A nanobody against an archaeal KEOPS complex subunit

The surface that the binder covers is built mostly from helix, with loops along its edge and a single strand residue beside it. The target is a KEOPS complex subunit from an unclassified member of Candidatus Bathyarchaeota, and the sequence may be one domain of it. KEOPS helps to make a universal modification of transfer RNA.

Target: MRVETRISLVYGEEKEAEAILKSISPDNIDLPKGLMIRTFTEKRKLIAHITYDEDNILTLRSTIDDLLSCISVAEKTLASLRRKSGNTTN

The surface is mixed in character. Acidic D65 and D66 sit on a helix with basic R61 and the small polar residues T59, S62 and T63. Greasy L58, L67 and C70 lie among them, and the loops add D30, L31, P32 and N56.

The binder is a nanobody of 120 residues, numbered sequentially along the chain shown. Its three variable loops are CDR1, CDR2 and CDR3.

Starting design: EVQLAESGGGLVEPGGSLRLSCAASGRTGNVRIYGWGRQAPGKQRELVATIRILGMTNYVDSVKGRFTISRDNAKNTVYLQMNSLKPEDTAVYYCNAEYYETLDDTANSWGQGTQVTVSS

Folding the sequences together gives this model.
């Protein structure tokens, strides 16, 4: 089975997209067999290309769920930091 | 089903370090989260560290900064590096895998455990 997926998320600023990318792209990611993920930004967009070339759909499900969870955590962290910076700087 | 086998436990002095290993086998492609739990005498088992398949980690407060979970997919092995060990870390440590049985349902597997004793 071969599956290709493209996920695009649009942010308000280029630096938001870049910050999220940096947050979800740890060094030394070790992926399951048959799985390839490319993440990058194009201006204000965060783009994830996922290709899967094996026959266990549950591996793909786990990967998509995990990617979206990582993005959600990074977004919440960025939002929290922007509030704290606005509150603590006079 | 996913099978898990732990190793690396032992006796260590306070402040010391240990590295636990967990060999995973079976349907490891179905796993969404690996973890380490521990069970101290008279207490319930608690998860202390988790790692998702894309590398995102989570820790309980009592081990943050001291424990590091990691994974090597080529070896199907999960590690727990434990530093600055304290007597209260004494427990049986279990490897855990949460995996999909179907697109909608998950199950958990646990290993047999490895004893970690931190003695003064």
């Amino acid at each position: 089975m071969r599956v290709e997926t493209r996920i695009s998320l649009v942010y308000g600023e280029e630096k938001e997209a870049e910050a999220i990318l940096k947050s979800i792209s740890p060094d030394n990611i070790d992926l399951p067999k048959g799985l390839m993920i490319r993440t990058f930004t194009e201006k204000r967009k965060l783009i994830a290309h996922i290709t899967y070339d094996e026959d266990n759909i549950l591996t793909l499900r786990s990967t998509i769920d995990d990617l979206l969870s990582c993005i959600s955590v990074a977004e919440k962290t960025l939002a929290s930091l922007r509030r704290k910076s606005g509150n603590t700087t006079n | 089903e996913v099978q898990l086998a732990e190793s690396g436990g032992g006796l260590v002095e306070p402040g010391g370090s240990l590295r636990l290993s967990c060999a995973a086998s079976g349907r490891t492609g179905n796993v969404r989260i690996y973890g380490w739990g521990r069970q101290a005498p008279g207490k319930q088992r608690e998860l202390v560290a988790t790692i998702r398949i894309l590398g995102m980690t989570n820790y309980v407060d009592s081990v943050k900064g001291r424990f590091t979970i990691s994974r090597d997919n080529a070896k199907n092995t999960v590690y727990l590096q434990m530093n600055s060990l304290k007597p209260e870390d004494t427990a049986v440590y279990y490897c855990n895998a949460e995996y999909y049985e179907t697109l909608d349902d998950t199950a958990n597997s646990w290993g047999q455990g490895t004893q970690v004793t931190v003695s003064s």

Nothing here was tested at the bench: the structures and the effects on binding are all computed by models. The model does not settle on a way for the starting design to sit against the target, so contacts are uncertain at first. Each round changes the working design, which is replaced only when a variant is predicted to do better.

1. Should G29->A/L54->Y be adopted, the target will, by prediction, be held more weakly. G29 is in CDR1 and L54 in CDR2. Neither residue has a reliable placement before or after the mutations, so the contacts cannot explain the result, and the two changes cannot be told apart. The working design stays as it was.

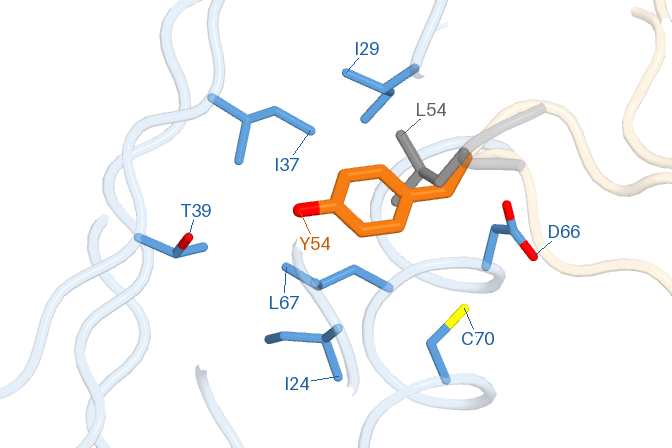
Close-up of L54->Y in round 1, with the old side chain in gray, the new one in orange and target residues, among them I37, D66, L67 and C70, in blue. Here and below, any dashes link polar atoms that lie close in one sampled model; some don't hold up in repeat predictions, and the text doesn't count them.

2. With L54->W/Y100->R, the predicted hold of the binder on the target loosens. The first mutation puts a large aromatic ring in CDR2, and the second swaps an aromatic residue for a positive charge in CDR3. Again no dependable contacts are modelled on either side of the change, so the cause stays open. The working design is kept.

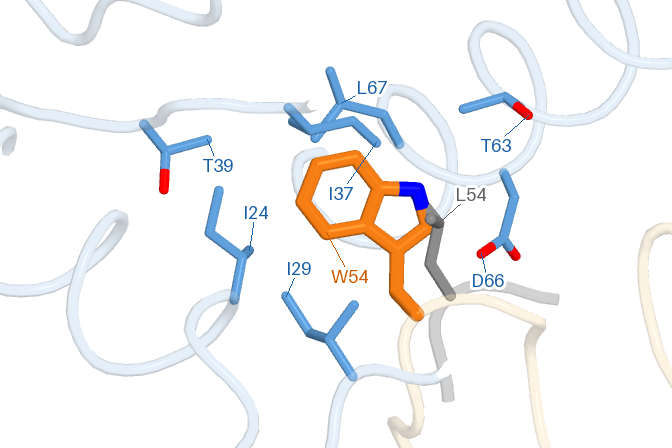
Close-up of L54->W in round 2, with target residues including I37, T63, D66 and L67.

3. Variant N30->F/R52->N on the binder; predicted affinity decreased relative to the working design. N30, in CDR1, becomes aromatic, while R52, in CDR2, loses its charge and much of its length. Neither has a trustworthy position in the models, so the blame cannot be divided between them. Neither mutation is carried forward.

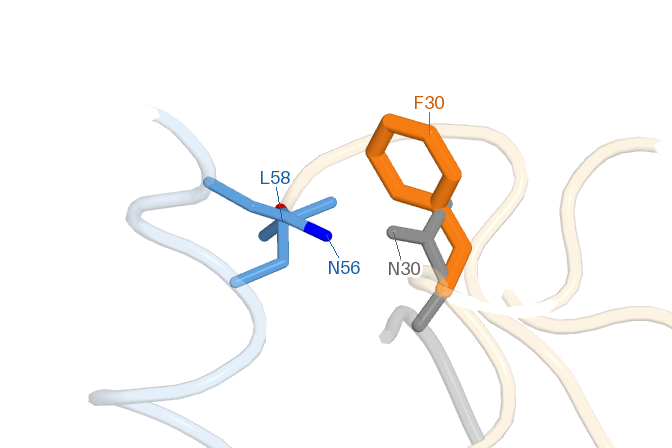
Close-up of N30->F in round 3, with target residues N56 and L58.

4. Should L54->I be adopted, the target will be held more weakly, the model predicts. This is a subtle mutation in CDR2: both side chains are greasy and equal in size, differing only in where they branch. With no settled pose, the contacts give no reason. L54 remains in the working design.

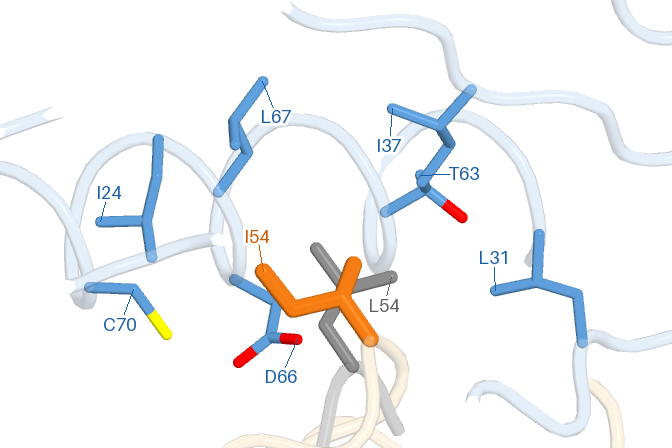
Close-up of L54->I in round 4, with target residues including I37, D66, L67 and C70.

5. With I53->N, the predicted hold of the binder on the target loosens. The mutation replaces a greasy CDR2 side chain with a polar one. The contacts are too uncertain to compare, but a likely reason is that a greasy side chain is wanted here. I53 stays.

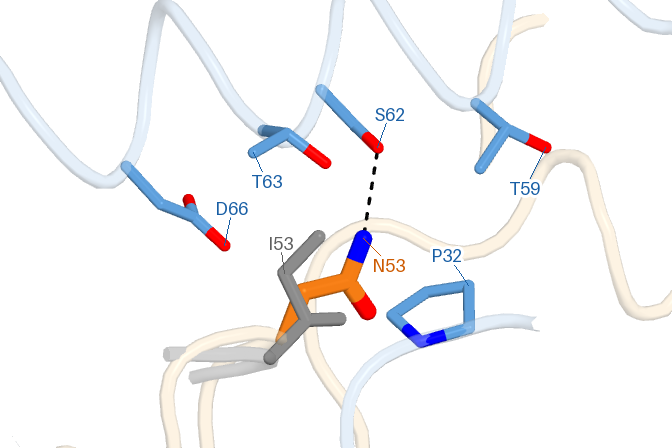
Close-up of I53->N in round 5, with target residues P32, T59, S62, T63 and D66.

6. Variant R52->G on the binder; predicted affinity about matched to the working design. The CDR2 arginine, whose own contacts are unclear, gives way to a residue with no side chain, and G52 is modelled just grazing the target's D66. Perhaps the arginine contributes little in this context. A near tie replaces nothing, so R52 is retained.

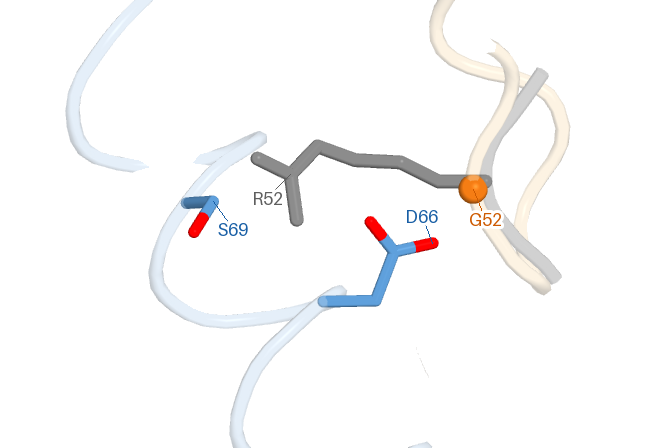
Close-up of R52->G in round 6, with target residues D66 and S69.

7. Should N30->Y/D104->H be adopted, the target will be held more weakly, according to the prediction. N30 in CDR1 gains an aromatic ring, and D104 in CDR3 loses its negative charge. The models place neither residue with confidence, before or after, so the result has no structural explanation. The working design is still the starting one.

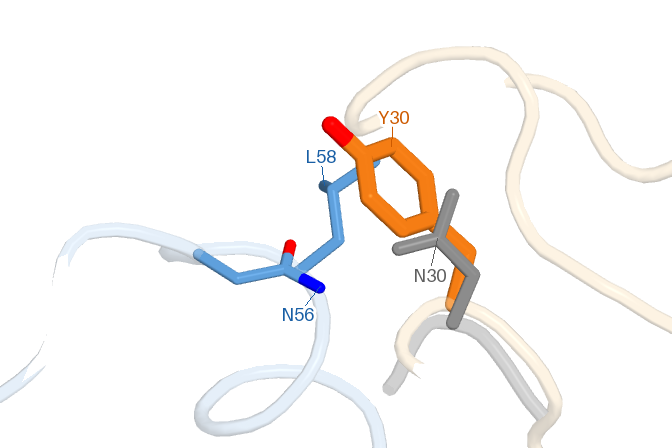
Close-up of N30->Y in round 7, with target residues N56 and L58.

8. With M56->R, the predicted hold of the binder on the target tightens. M56, in CDR2, had no reliable contacts. R56 is modelled in a salt bridge with the target's D66, with a hydrogen bond to S69 and packing against C70. The new positive charge facing an acidic residue probably accounts for the gain. R56 is carried forward into the working design.

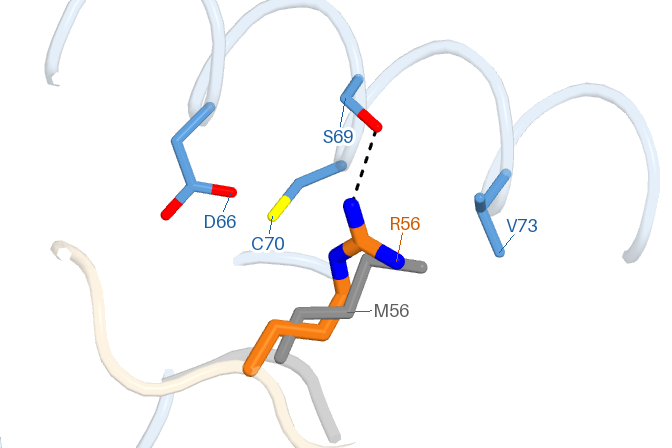
Close-up of M56->R in round 8, with target residues D66, S69, C70 and V73.

9. Variant T57->I on the binder; predicted affinity about matched to the working design. This CDR2 residue makes no lasting contact with the target as either threonine or isoleucine, which fits the small effect. Elsewhere, the side chain of the binder's R71 picks up a hydrogen bond to the backbone of the target's D30, with no clear benefit. T57 stays.

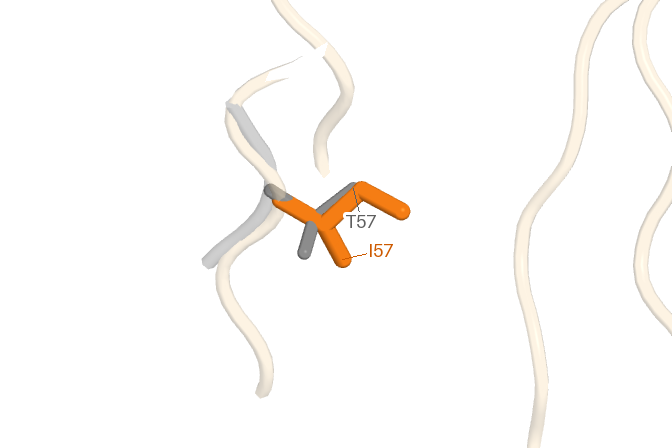
Close-up of T57->I in round 9, where no target residue is near enough to be drawn.

10. Should G29->K/D104->L be adopted, the target will be held more weakly, by prediction. In the working design, the backbone of G29 in CDR1 hydrogen-bonds to the target's T59, and D104 in CDR3 makes slight contact with R61. Neither new residue is placed with confidence. Losing a negative charge near R61 may matter, but the pair alone cannot show it. Both mutations are dropped.

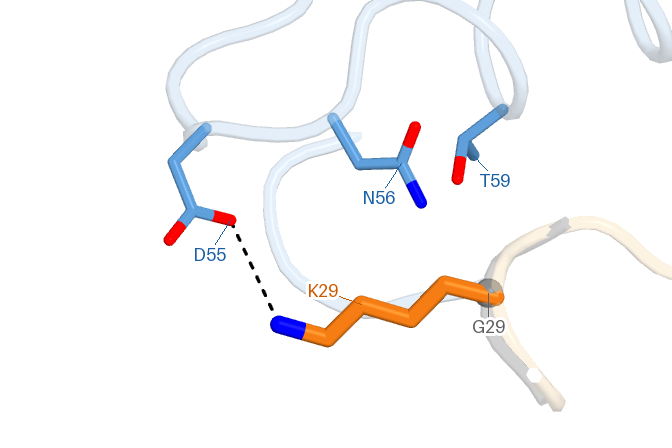
Close-up of G29->K in round 10, with target residues D55, N56 and T59.

11. With G29->K, the predicted hold of the binder on the target is about unchanged. This is half of the previous pair, tried alone. K29 keeps the backbone hydrogen bond to T59 and also packs against the target's N56. Since the lysine is tolerated by itself, suspicion for round 10 shifts to D104->L, or to the combination. G29 is retained.

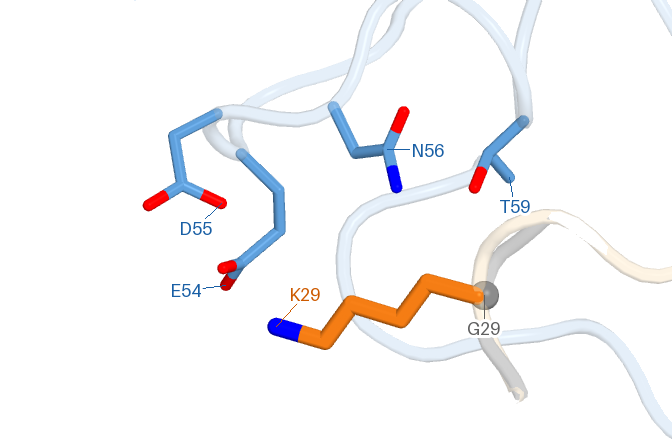
Close-up of G29->K in round 11, with target residues E54, D55, N56 and T59.

12. Variant Y100->A/E101->V on the binder; predicted affinity greatly increased relative to the working design. Both residues are in CDR3. Y100 packs on the target's L58, R61 and S62 and hydrogen-bonds to R61 and D65, whereas A100 keeps only the packing on L58. Residue 101 grazes L58 before and after. Elsewhere R32 now packs on S62 and I53 on T63, while R56 loses its salt bridge with D66 and its bond to S69, and L54 its packing on T63. So many lost contacts do not readily explain a large gain, and the two mutations were not separated. Both are carried forward.

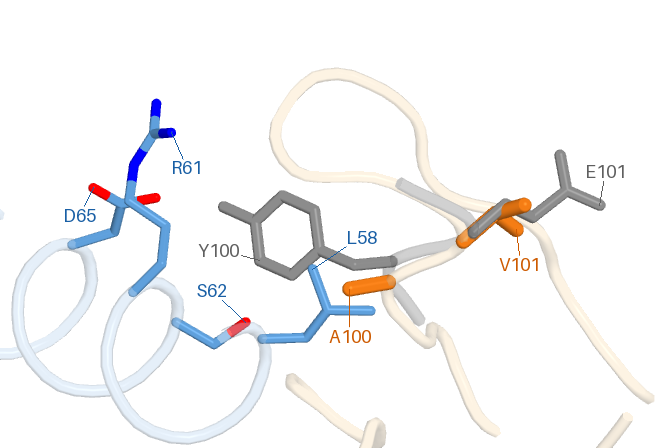
Close-up of Y100->A/E101->V in round 12, with target residues L58, R61, S62 and D65.

13. Should L54->Y be adopted, the target will be held much more weakly, the model predicts. In the working design L54 packs on the target's D66 and L67, and its backbone hydrogen-bonds to D66. With tyrosine, no reliable placement remains. The larger, partly polar ring probably suits this spot poorly. L54 stays.

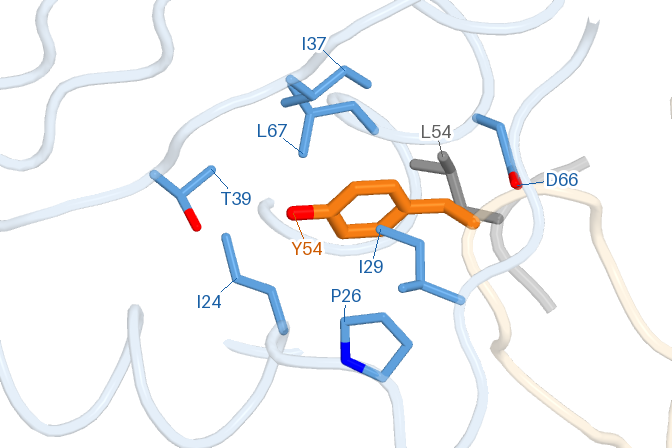
Close-up of L54->Y in round 13, with target residues including P26, I37, D66 and L67.

14. With L54->I, the predicted hold of the binder on the target loosens greatly. Yet I54 keeps the backbone bond to D66 and the packing on D66 and L67, and adds I37 and C70. T57 gains hydrogen bonds to the target's D27, while N30 no longer packs on L58. On balance the contacts do not explain so large a loss. The isoleucine is not adopted.

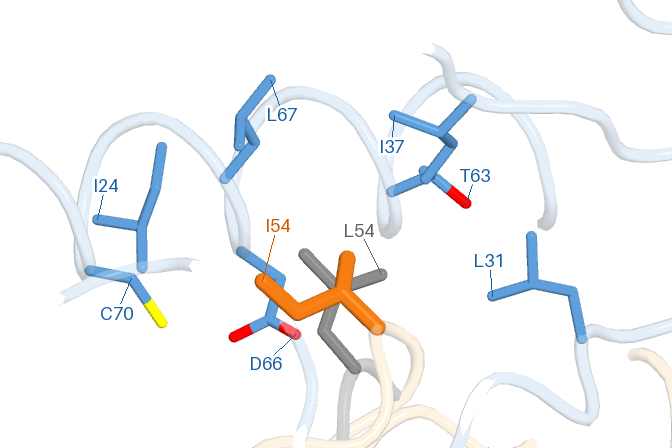
Close-up of L54->I in round 14, with target residues including I37, D66, L67 and C70.

15. Variant G29->L/R32->Q on the binder; predicted affinity decreased relative to the working design. Both are in CDR1. L29 keeps the backbone bond to T59. Q32 still packs on and hydrogen-bonds to the target's S62, but the salt bridge between R32 and D65 is gone. Losing that charge pairing is a plausible cause, though the leucine may share the blame. Neither mutation is kept.

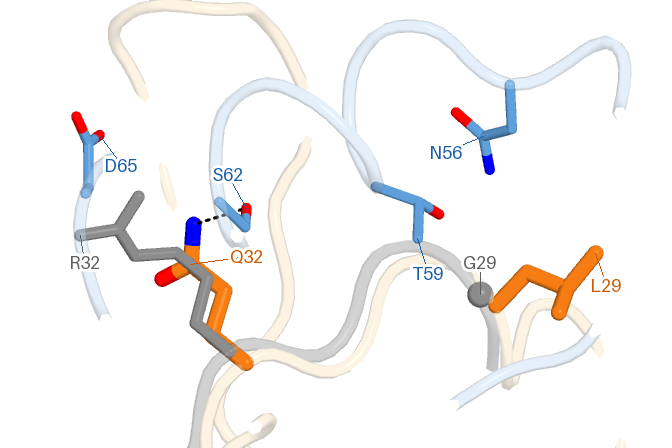
Close-up of G29->L/R32->Q in round 15, with target residues N56, T59, S62 and D65.

16. Should R32->S be adopted, the target will be held much more weakly, by prediction. Here R32 changes alone. The short, uncharged serine just brushes S62, and both the hydrogen bond there and the salt bridge with D65 disappear. The loss of charge and reach is the likely reason. R32 stays.

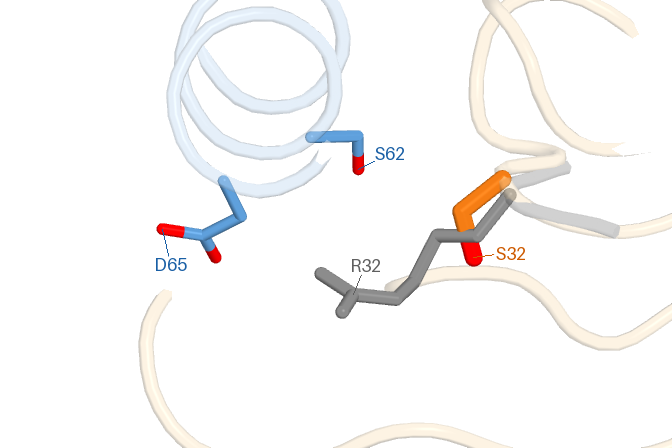
Close-up of R32->S in round 16, with target residues S62 and D65.

The best design overall is therefore the start with M56->R/Y100->A/E101->V. It is predicted to bind far better than the start, and its modelled interface carries moderate confidence.

Final design: EVQLAESGGGLVEPGGSLRLSCAASGRTGNVRIYGWGRQAPGKQRELVATIRILGRTNYVDSVKGRFTISRDNAKNTVYLQMNSLKPEDTAVYYCNAEYAVTLDDTANSWGQGTQVTVSS

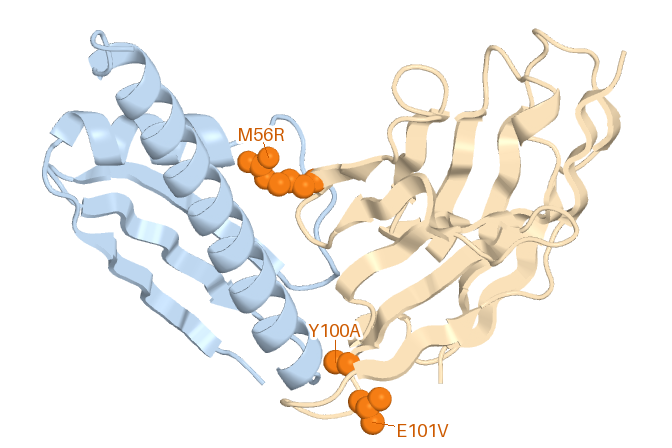
The whole final complex, with the target in pale blue, the binder in pale orange and the side chains that differ from the start as orange spheres.

What does this target want from a binder? The predictions favor a CDR2 that sets greasy side chains against the helix. Position 54 asks for leucine: isoleucine and tyrosine each do worse alone, and tryptophan does worse in a pair. Because isoleucine is as greasy and as large, those properties alone are not enough. Position 53 favors isoleucine over polar asparagine, and in the final model it packs on P32, S62, T63 and D66.

Positive charge suits the acidic patch. Arginine at 32 pairs with D65 and also holds S62; serine is much worse, and glutamine is worse alongside a second mutation. Arginine at 56 helps, although in the final model it packs on C70 and no longer pairs with D66. Arginine at 52 seems less critical, since glycine does about as well.

In CDR3, small residues at 100 and 101 are favored as a pair, with the share of each unknown. D104 is best left alone, as both pairs that replace it do worse, though neither proves the point. In CDR1, position 29 tolerates lysine and its backbone bonds to T59; alanine and leucine there were tried only in losing pairs. Aromatic residues at 30 also appear only in losing pairs, so asparagine, which bonds to N56 in the final model, is the cautious choice.